Q: How does this starting design, a 91-residue minibinder, sit on its target, a bacterial class II aldolase/adducin N-terminal domain-containing protein?

Target: MTTLTTTQAADLVAANRILVRQGVLDAFGHVSARTAPGADTFWLSRNLAPGSVTASDLLEHDLDGHTRDPRRTYLERFIHAEIYRRRPDVMAVVHSHSPSVVPFSVVGTGLRPVLHMAGFLGGRAIPVFEISDVAGDASDLLITSSPLGAALAGTLGDSPVALMRGHGSVAVGGSLQEAVYRAVYTEANAHAQATALALGQPRYLSAGEAAAANATISGQAVRAWDVWHEQVRPDIPAGDLAPGPGQE

Starting binder: GEKELFATQILLPEDKNGNVTFILYLFKVDEEGEPELVQKFDIKISGDNENPYKEFVEELKEKIEEVDLSDDAKEKLEEFIEEFKEDFVDN

Here is the predicted structure of the unmutated complex.
């Protein structure tokens, strides 16, 4: 039996609210966190809209997508399970349909960094998962099985982000705060890139610029988290907040 | 179909006085996986306690007798207690 700590619960509840407020998640999509470094289990909400998630809704999943808790799970829990299986360095996963990112999954342009805050995207185009390669041309595009999740995780490789043709994306991090940061700024970068393409030919960050910017900015994810958390604090049930000096 | 009883818990971090709080939920879950809250226990243990997990079990047993629960609910909570003891008290 694994005990969910209040820090894990509060952070994951906050992450759900933050991602909704920042326009990355809506009625759909989900965020998860590995139970501990190297663990073969992760916390993911029961089947709820992310804006409704509370601490008591968090379920412990194994890497086969099974839960001891009998409450209804997300159909696409295999996205999370198979990424955690392949990437022992990943501590959190965000799956979203964020609106500026999806267009890049259906064109050949490729999502690439245009602003320094998105340097984590690297100097190459972000990989795009093509589900028809493994499921044929009549699937519902959903990742509802371990083999589909494994194929997506294979496309992700060691990247921080993968797109899913006609569906959405995944963003991963070595902490929950990092995964949330990357999901938010992947959306912001996609919006900026689309706008730049409408104006002319973008000059993307070079691989060296992306690496240098990421190194500088990687320590700033905590500031973004702190600001976003304060914005959503009124929406979080009081019992789901970690105690603090102000108790607020 | 028949509903399944399930107990799950959250351990709150120490408060400013060093106290540790255990929150235990007992749900009734239908065949579709939809939960209904049956009982919540909120048990605060002094931070000075040498073994807060053991004290939680003792207080939980007391609290269970204070609440009007079905025999099935009591049995599920006893199963939770035995598993909890195995994982956190007898270890």
């Amino acid at each position: 039996m694994t005990t969910l700590t209040t820090t894990q619960a509060a952070d994951l509840v906050a992450a759900n609210r933050i991602l909704v407020r920042q326009g990355v998640l809506d009625a759909f999509g989900h965020v998860s966190a590995r139970t501990a470094p190297g663990a073969d289990t992760f916390w993911l909400s029961r089947n709820l809209a992310p804006g409704s998630v509370t601490a008591s809704d968090l379920l412990e999943h194994d890497l086969d997508g099974h839960t001891r808790d009998p409450r209804r799970t997300y159909l696409e829990r295999f996205i999370h399970a198979e990424i955690y299986r392949r990437r022992p360095d990943v501590m959190a996963v965000v799956h979203s349909h964020s609106p500026s990112v999806v267009p890049f999954s259906v064109v050949g342009t490729g999502l690439r960094p245009v602003l320094h805050m998105a340097g984590f995207l690297g100097g190459r185009a972000i990989p795009v998962f093509e589900i028809s390669d493994v499921a044929g041309d009549a699937s519902d595009l959903l990742i509802t099985s371990s083999p589909l999740g494994a194929a997506l995780a294979g496309t992700l490789g060691d990247s921080p982000v993968a797109l899913m043709r006609g569906h959405g994306s995944v963003a991963v991090g070595g902490s929950l705060q990092e995964a949330v940061y990357r999901a938010v700024y992947t959306e912001a970068n996609a919006h900026a890139q689309a706008t730049a393409l409408a104006l002319g030919q973008p000059r993307y960050l070079s691989a060296g610029e992306a690496a240098a910017a990421n190194a500088t900015i990687s320590g700033q994810a905590v500031r973004a988290w702190d600001v976003w958390h304060e914005q959503v604090r009124p929406d979080i049930p009081a019992g789901d907040l970690a105690p603090g000096p102000g108790q607020e | 179909g028949e509903k399944e009883l399930f107990a799950t818990q959250i351990l709150l971090p120490e408060d400013k006085n060093g106290n540790v709080t255990f929150i235990l939920y007992l749900f009734k879950v239908d065949e579709e996986g939809e939960p209904e809250l049956v009982q919540k226990f909120d048990i605060k243990i002094s931070g000075d306690n040498e073994n807060p997990y053991k004290e939680f079990v003792e207080e939980l047993k007391e609290k269970i007798e204070e609440v009007d629960l079905s025999d099935d609910a009591k049995e599920k909570l006893e199963e939770f207690i035995e598993e909890f003891k195995e994982d956190f008290v007898d270890n």

A: Its three strands lie mainly against the target loop from R68 to R72, also reaching target R46, A55 and S56. Its second helix meets target M1 and R68. All structures and binding effects here are computed predictions, with no experimental measurement behind them.

Q: What happens with the binder replacements L11Q, P35D and E83L?

A: Binder L11 grazes target L4, T5 and T6, P35 rests on target R46 and R71, and E83 touches target M1 and forms a salt bridge with target R68. Predicted binding is greatly reduced. The variant has no reliable placement, so its contacts are unknown. Losing the salt bridge may contribute, but no replacement can be singled out.

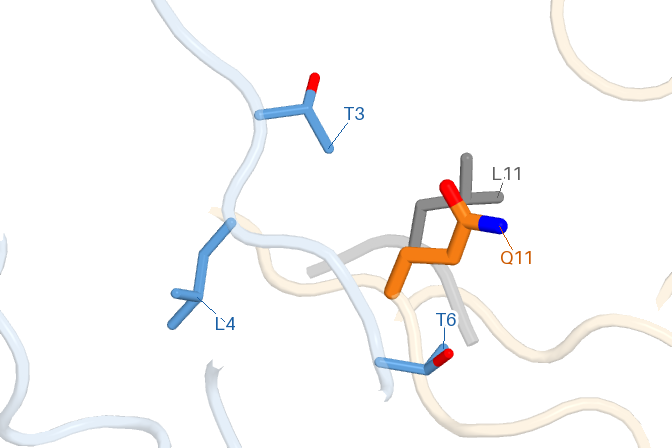
Binder L11Q near target T3, L4 and T6, with the old side chain gray, the new one orange and target residues blue. Only one of the repeated predictions is pictured each time, with dashes for its possible hydrogen bonds; the text counts only contacts that most of the models share.

Q: And F88Y alone?

A: Binder F88, in the second helix, lies against target M1. The variant is a poorer predicted binder than the start. The tyrosine only brushes target T2 and T3, suggesting that a nonpolar contact with methionine is given up for little return.

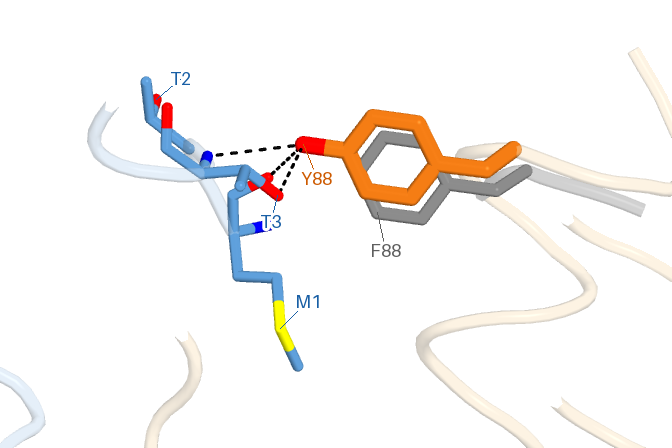
Binder F88Y with target M1, T2 and T3.

Q: What about L11P?

A: Binder L11, in the first strand, lightly touches target L4 to T6. The modelled interface deteriorates. Proline settles against target L4 and T5, and binder F88 gains contact with target T3, but the binder shifts and its E32 loses a backbone hydrogen bond to target R72. That loss may outweigh the local gains.

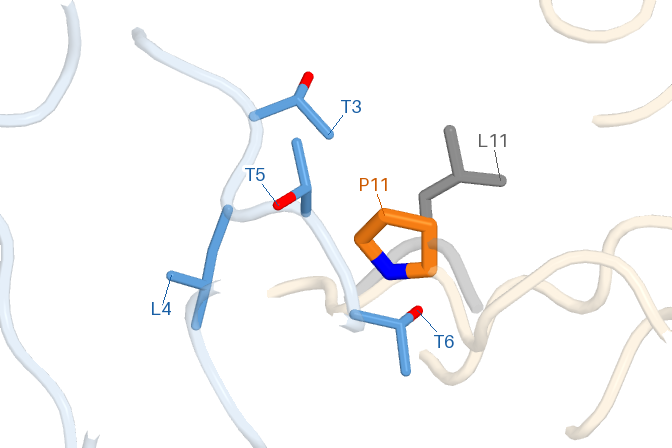
Binder L11P beside target T3, L4, T5 and T6.

Q: How do E4T, F6H and L12E fare together?

A: Binder E4 touches target P70, F6 covers target R68 to P70, and L12 has no lasting contact. The calculation strongly disfavors the variant and finds no dependable arrangement. Histidine may cover that loop less well than the more hydrophobic phenylalanine, though its effect is not isolated.

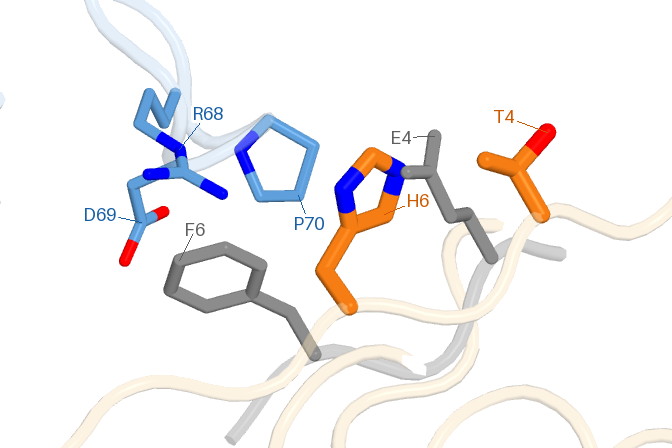
Binder F6H and E4T with target R68, D69 and P70.

Q: What does E4Y do by itself?

A: Binder E4 sits in a loop against target P70. Predicted binding is sharply reduced, and the binder cannot be placed with confidence. Aromatic rings often stack well on proline, so the known contact does not explain this result.

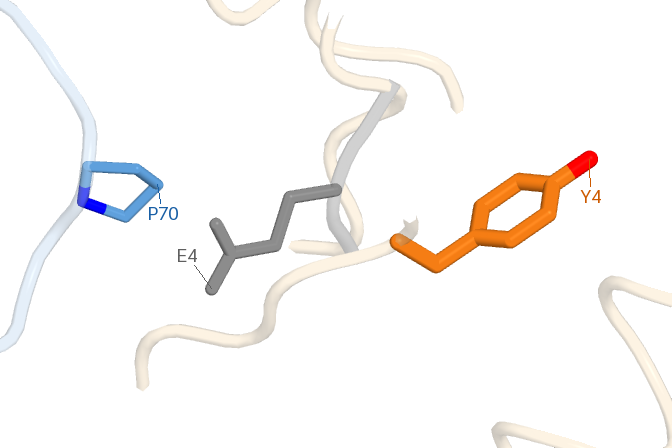
Binder E4Y next to target P70.

Q: And E4W with F27Q and P35Y?

A: Binder E4 meets target P70, F27 lies on target R71, and P35 on target R46 and R71. This is a much poorer predicted binder, with no trustworthy placement. Possibly glutamine removes a flat surface for the arginine while tyrosine crowds it, but the replacements cannot be separated.

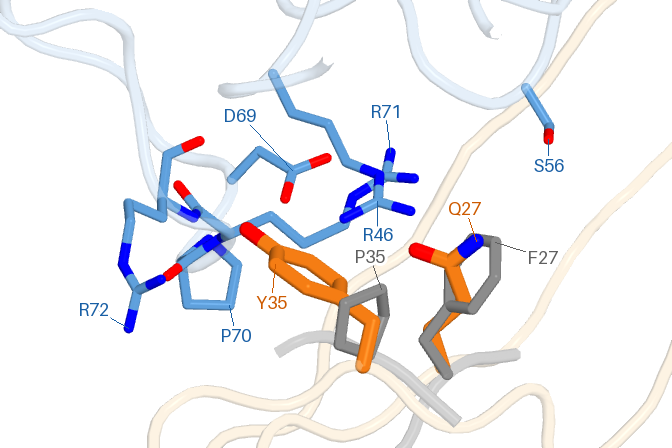
Binder P35Y and F27Q, overlaid on the earlier design's placement, near target R46, P70, R71 and R72.

Q: What comes of L5K, D42N and F88Y?

A: Binder L5 and D42 have no persistent target contact, while F88 touches target M1. Predicted binding is improved, and this variant becomes the running best. K5 now lies against target P70, Y88 rests on and hydrogen-bonds to target T3, and N42 stays out of contact.

The binder also shifts: its A7 gains target P70 and its I10 and L12 gain target T3, while its E4 leaves target P70 and its F6 leaves target R68 and D69. Since F88Y alone is disfavored, any benefit from the hydroxyl probably depends on this new seating. All three replacements carry forward.

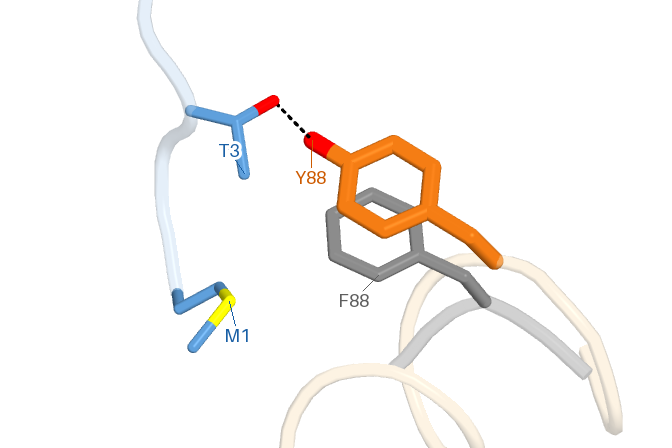
Binder F88Y with target M1 and T3.

Q: From there, what about K5Y, L12R and E32S?

A: Binder K5 touches target P70, and E32 skims target R72. Binder L12 rests on target T3 and makes backbone hydrogen bonds with target L4 and T6, as paired strands do. The modelled interface deteriorates badly, leaving no reliable arrangement. Disturbing that pairing is one possible cause.

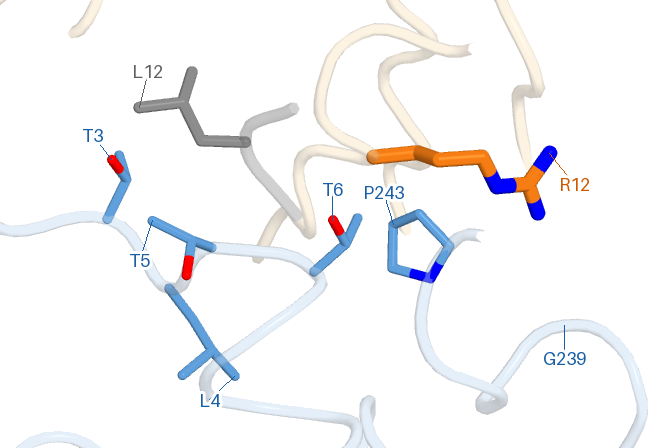
Binder L12R, overlaid on the earlier design's placement, near target T3 to T6, G239 and P243.

Q: How does V29L fare?

A: Binder V29, in the second strand, nestles against target P70 and R71. The replacement is strongly disfavored by the calculation, and no clear placement emerges. Leucine is also hydrophobic, so shape is the likely issue: valine is shorter, and its branching near the backbone suits a strand.

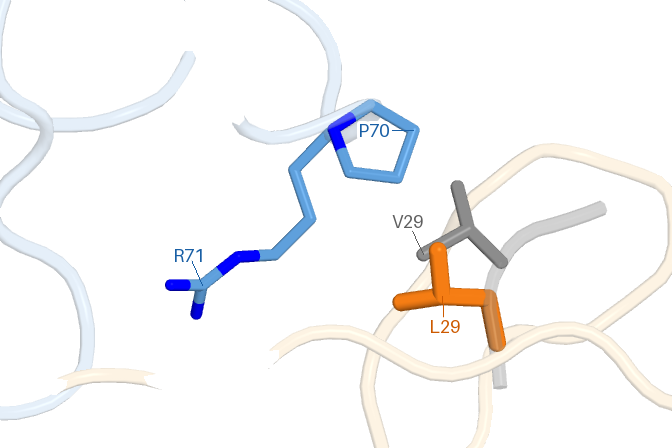
Binder V29L against target P70 and R71.

Q: And Q9I?

A: Binder Q9, in the first strand, hydrogen-bonds to the backbone of target L58. Predicted binding falls far below that of the running best. The new contacts are uncertain, but isoleucine's side chain cannot make that bond, which suggests the glutamine is a polar anchor.

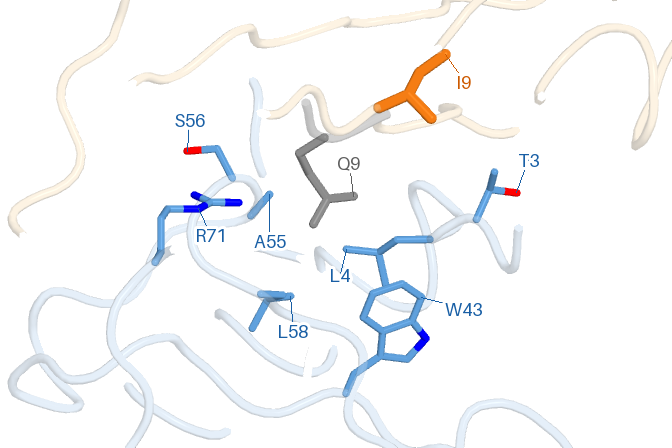
Binder Q9I, overlaid on the earlier design's placement, near target W43, A55, S56 and L58.

Q: What does I10E do?

A: Binder I10 leans on target T3. The variant is a far poorer predicted binder. Glutamate still lies against target T3, so the contacts alone give no explanation. Placing a charge where a hydrophobic side chain was partly shielded from water may be costly.

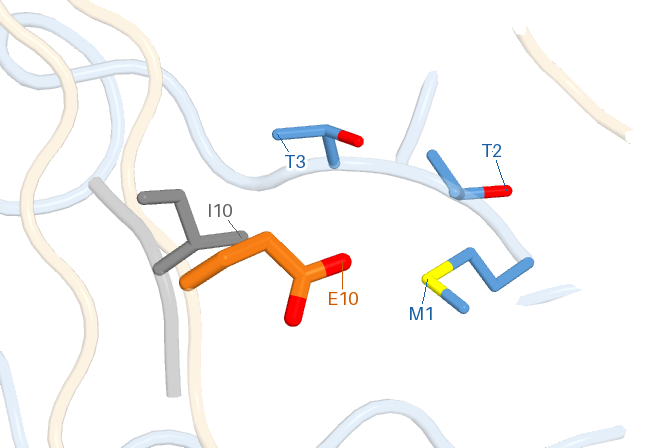
Binder I10E with target M1, T2 and T3.

Q: What about A7M, Y25H and V29W?

A: Binder A7 touches target P70, Y25 touches target S56, and V29 meets target P70 and R71. Predicted binding is greatly reduced, with no credible placement. Extra bulk around target P70 is a plausible cause, consistent with V29L, although Y25H could also contribute.

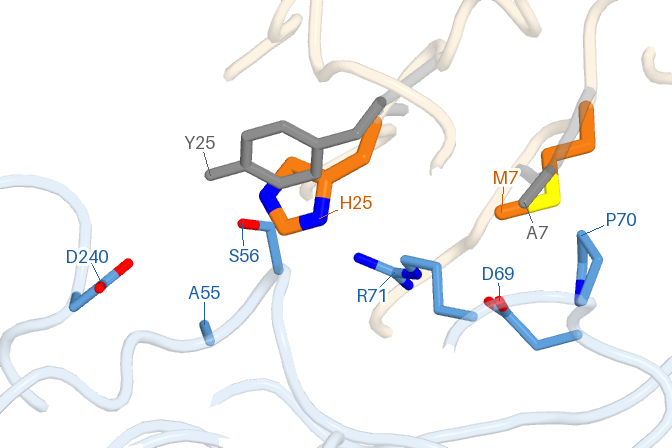
Binder A7M and Y25H near target A55, S56, P70 and R71.

Q: And L11Q, K16T and Y25S?

A: Binder L11 now rests on target L4 and Y25 on target S56, while K16 has no regular partner. The calculation heavily disfavors this variant and cannot seat it reliably. Exchanging leucine and an aromatic ring for more polar side chains may strip away useful packing.

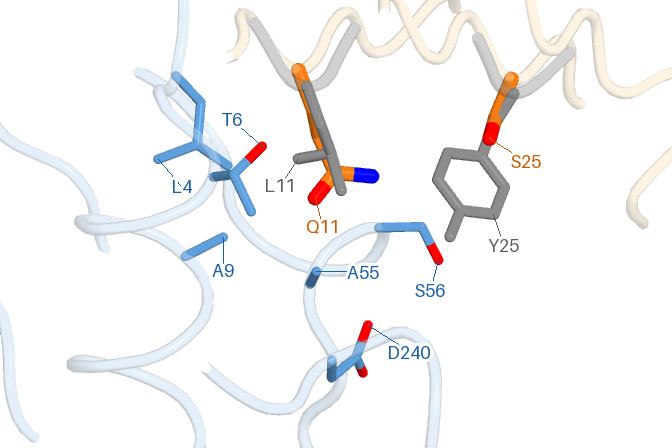
Binder L11Q and Y25S near target L4, A9, A55 and S56.

Q: What happens with P13G?

A: Binder P13, in the first strand, just reaches target T6. The modelled interface improves, making this the running best. Glycine also only grazes target T6, but binder Y88 gains hydrogen bonds to the backbone of target M1 and T3, while binder E14 loses one to target T7. Removing proline's rigidity may let the target's N-terminal segment settle more comfortably along the binder.

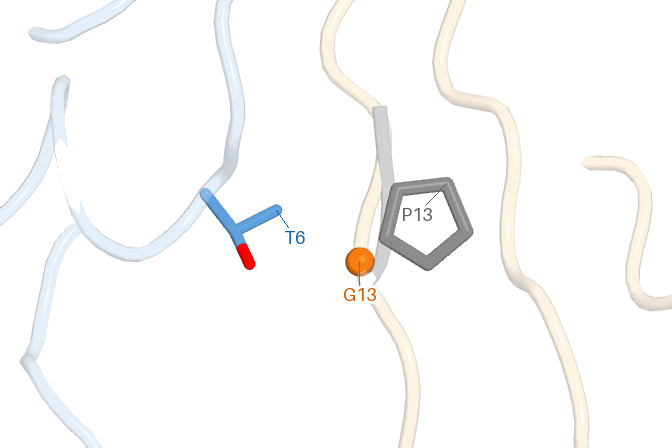
Binder P13G beside target T6.

Q: On that design, how do G13H, F27L and Y88E fare?

A: Binder G13 brushes target T6, F27 lies on target S56 and R71, and Y88 hydrogen-bonds to target M1 and T3. Predicted binding is steeply reduced. H13 hydrogen-bonds to target T6 and touches target P243, but L27 hardly reaches its partners and E88 has no stable contact. Binder G33 and E34 also lose their backbone hydrogen bond and salt bridge to target R72. Losing both aromatic rings probably outweighs the gains.

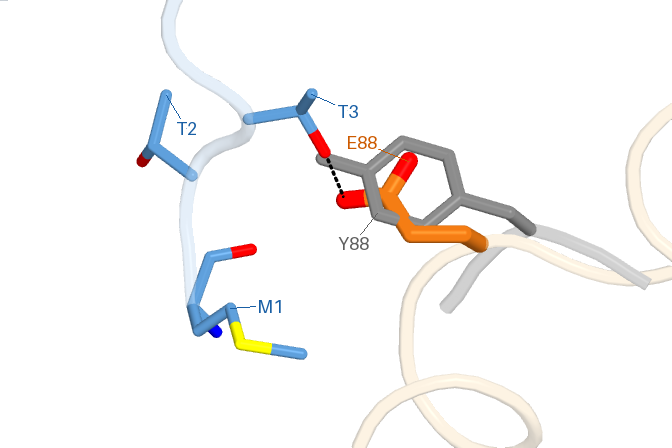
Binder Y88E with target M1, T2 and T3.

Q: What about L11F, E83Q and D87P?

A: Binder L11 touches target L4, E83 meets target M1 and pairs with target R68, and D87 hydrogen-bonds to the backbone of target M1. The modelled interface deteriorates greatly. F11 reaches further, adding target A9, A55, S56 and L241, and new hydrogen bonds form elsewhere. However, Q83 loses the salt bridge, and neither P87 nor Y88 bonds to target M1. The damage may lie in the second helix, which proline could also distort.

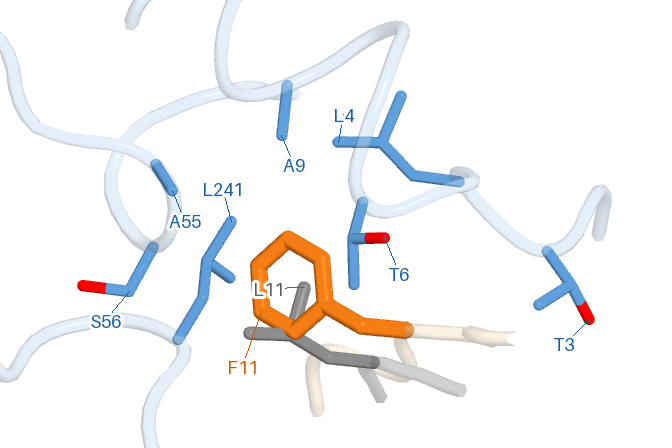
Binder L11F among target L4, A9, A55, S56 and L241.

Q: And A7E, Q9N and E32Y?

A: Binder A7 rests on target P70, Q9 touches target S56 and bonds to the backbone of target L58, and E32 skims target R72. This is a much poorer predicted binder, with no dependable placement. Asparagine may be too short for that bond, or glutamate too large and charged beside the proline.

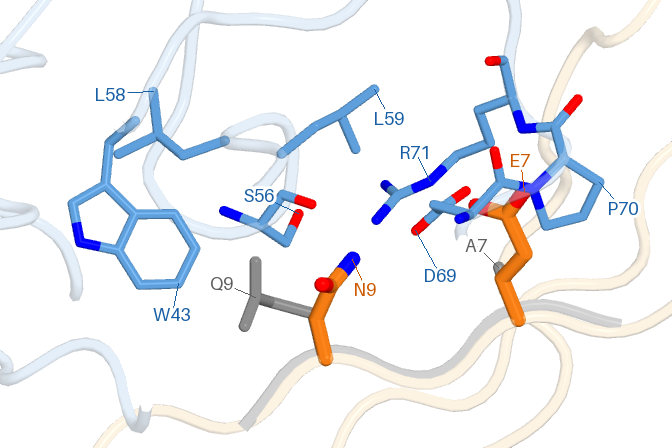
Binder Q9N and A7E, overlaid on the earlier design's placement, near target S56, L58, P70 and R71.

Q: What comes of G13P, N42D and Y88F?

A: Binder G13 grazes target T6, N42 has no lasting contact, and Y88 hydrogen-bonds to target M1 and T3. The variant is disfavored by the calculation. F88 touches both residues without those bonds, P13 and D42 are out of contact, and binder E14 gains target T5 and T7. The missing hydroxyl and restored proline may both matter. Only L5K remains here, so it alone does not match the running best.

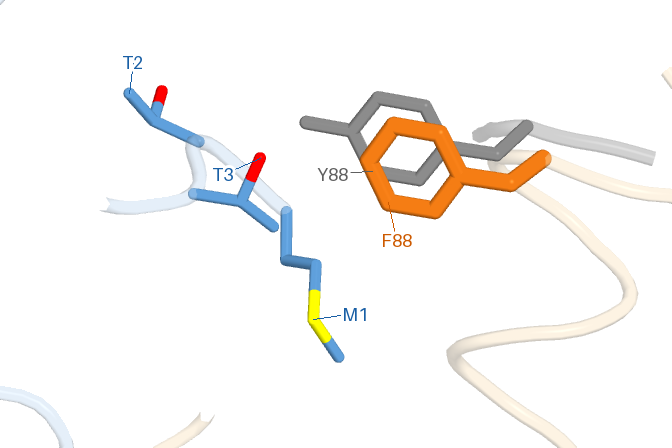
Binder Y88F with target M1, T2 and T3.

Q: Which design is best overall?

A: The one carrying L5K, P13G, D42N and F88Y. It is a far better predicted binder than the start, and its interface is modelled with confidence.

Its sequence: GEKEKFATQILLGEDKNGNVTFILYLFKVDEEGEPELVQKFNIKISGDNENPYKEFVEELKEKIEEVDLSDDAKEKLEEFIEEFKEDYVDN

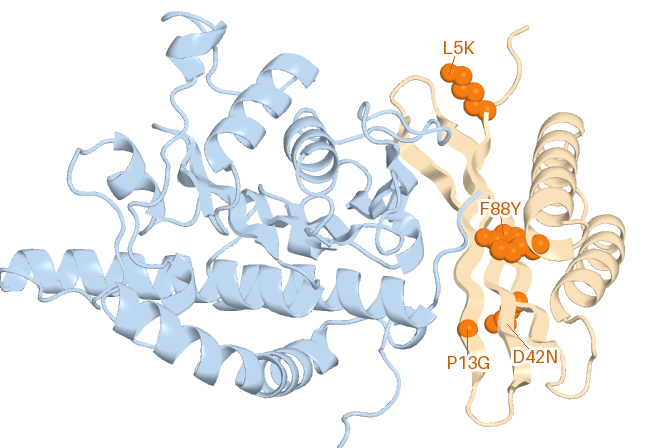
The whole final complex, with the target pale blue, the binder pale orange and side chains that differ from the start as orange spheres.

Q: What does this target want from a binder?

A: The predictions favor holding both the target's N-terminal segment and its R68 to R72 loop. Along the segment, they favor binder L12 pairing through its backbone, hydrophobic I10 and L11, and flexible G13. In the binder's helix, F80, E83, F84 and D87 gather around target M1, acidic E83 pairs with target R68, and Y88 supplies a ring and hydroxyl, favored only alongside other replacements.

At the loop, they favor compact binder A7, V29 and P35, aromatic F27, the G33 backbone bond, and acidic E34 facing target R46 and R72. Between these regions, binder Y25 covers target S56 and Q9 offers a long polar side chain to the backbone of target L58.

They argue against extra bulk near target P70, a negative charge at binder position 10, a nonpolar side chain at binder position 9, and trading established hydrogen bonds or salt bridges for more contact elsewhere.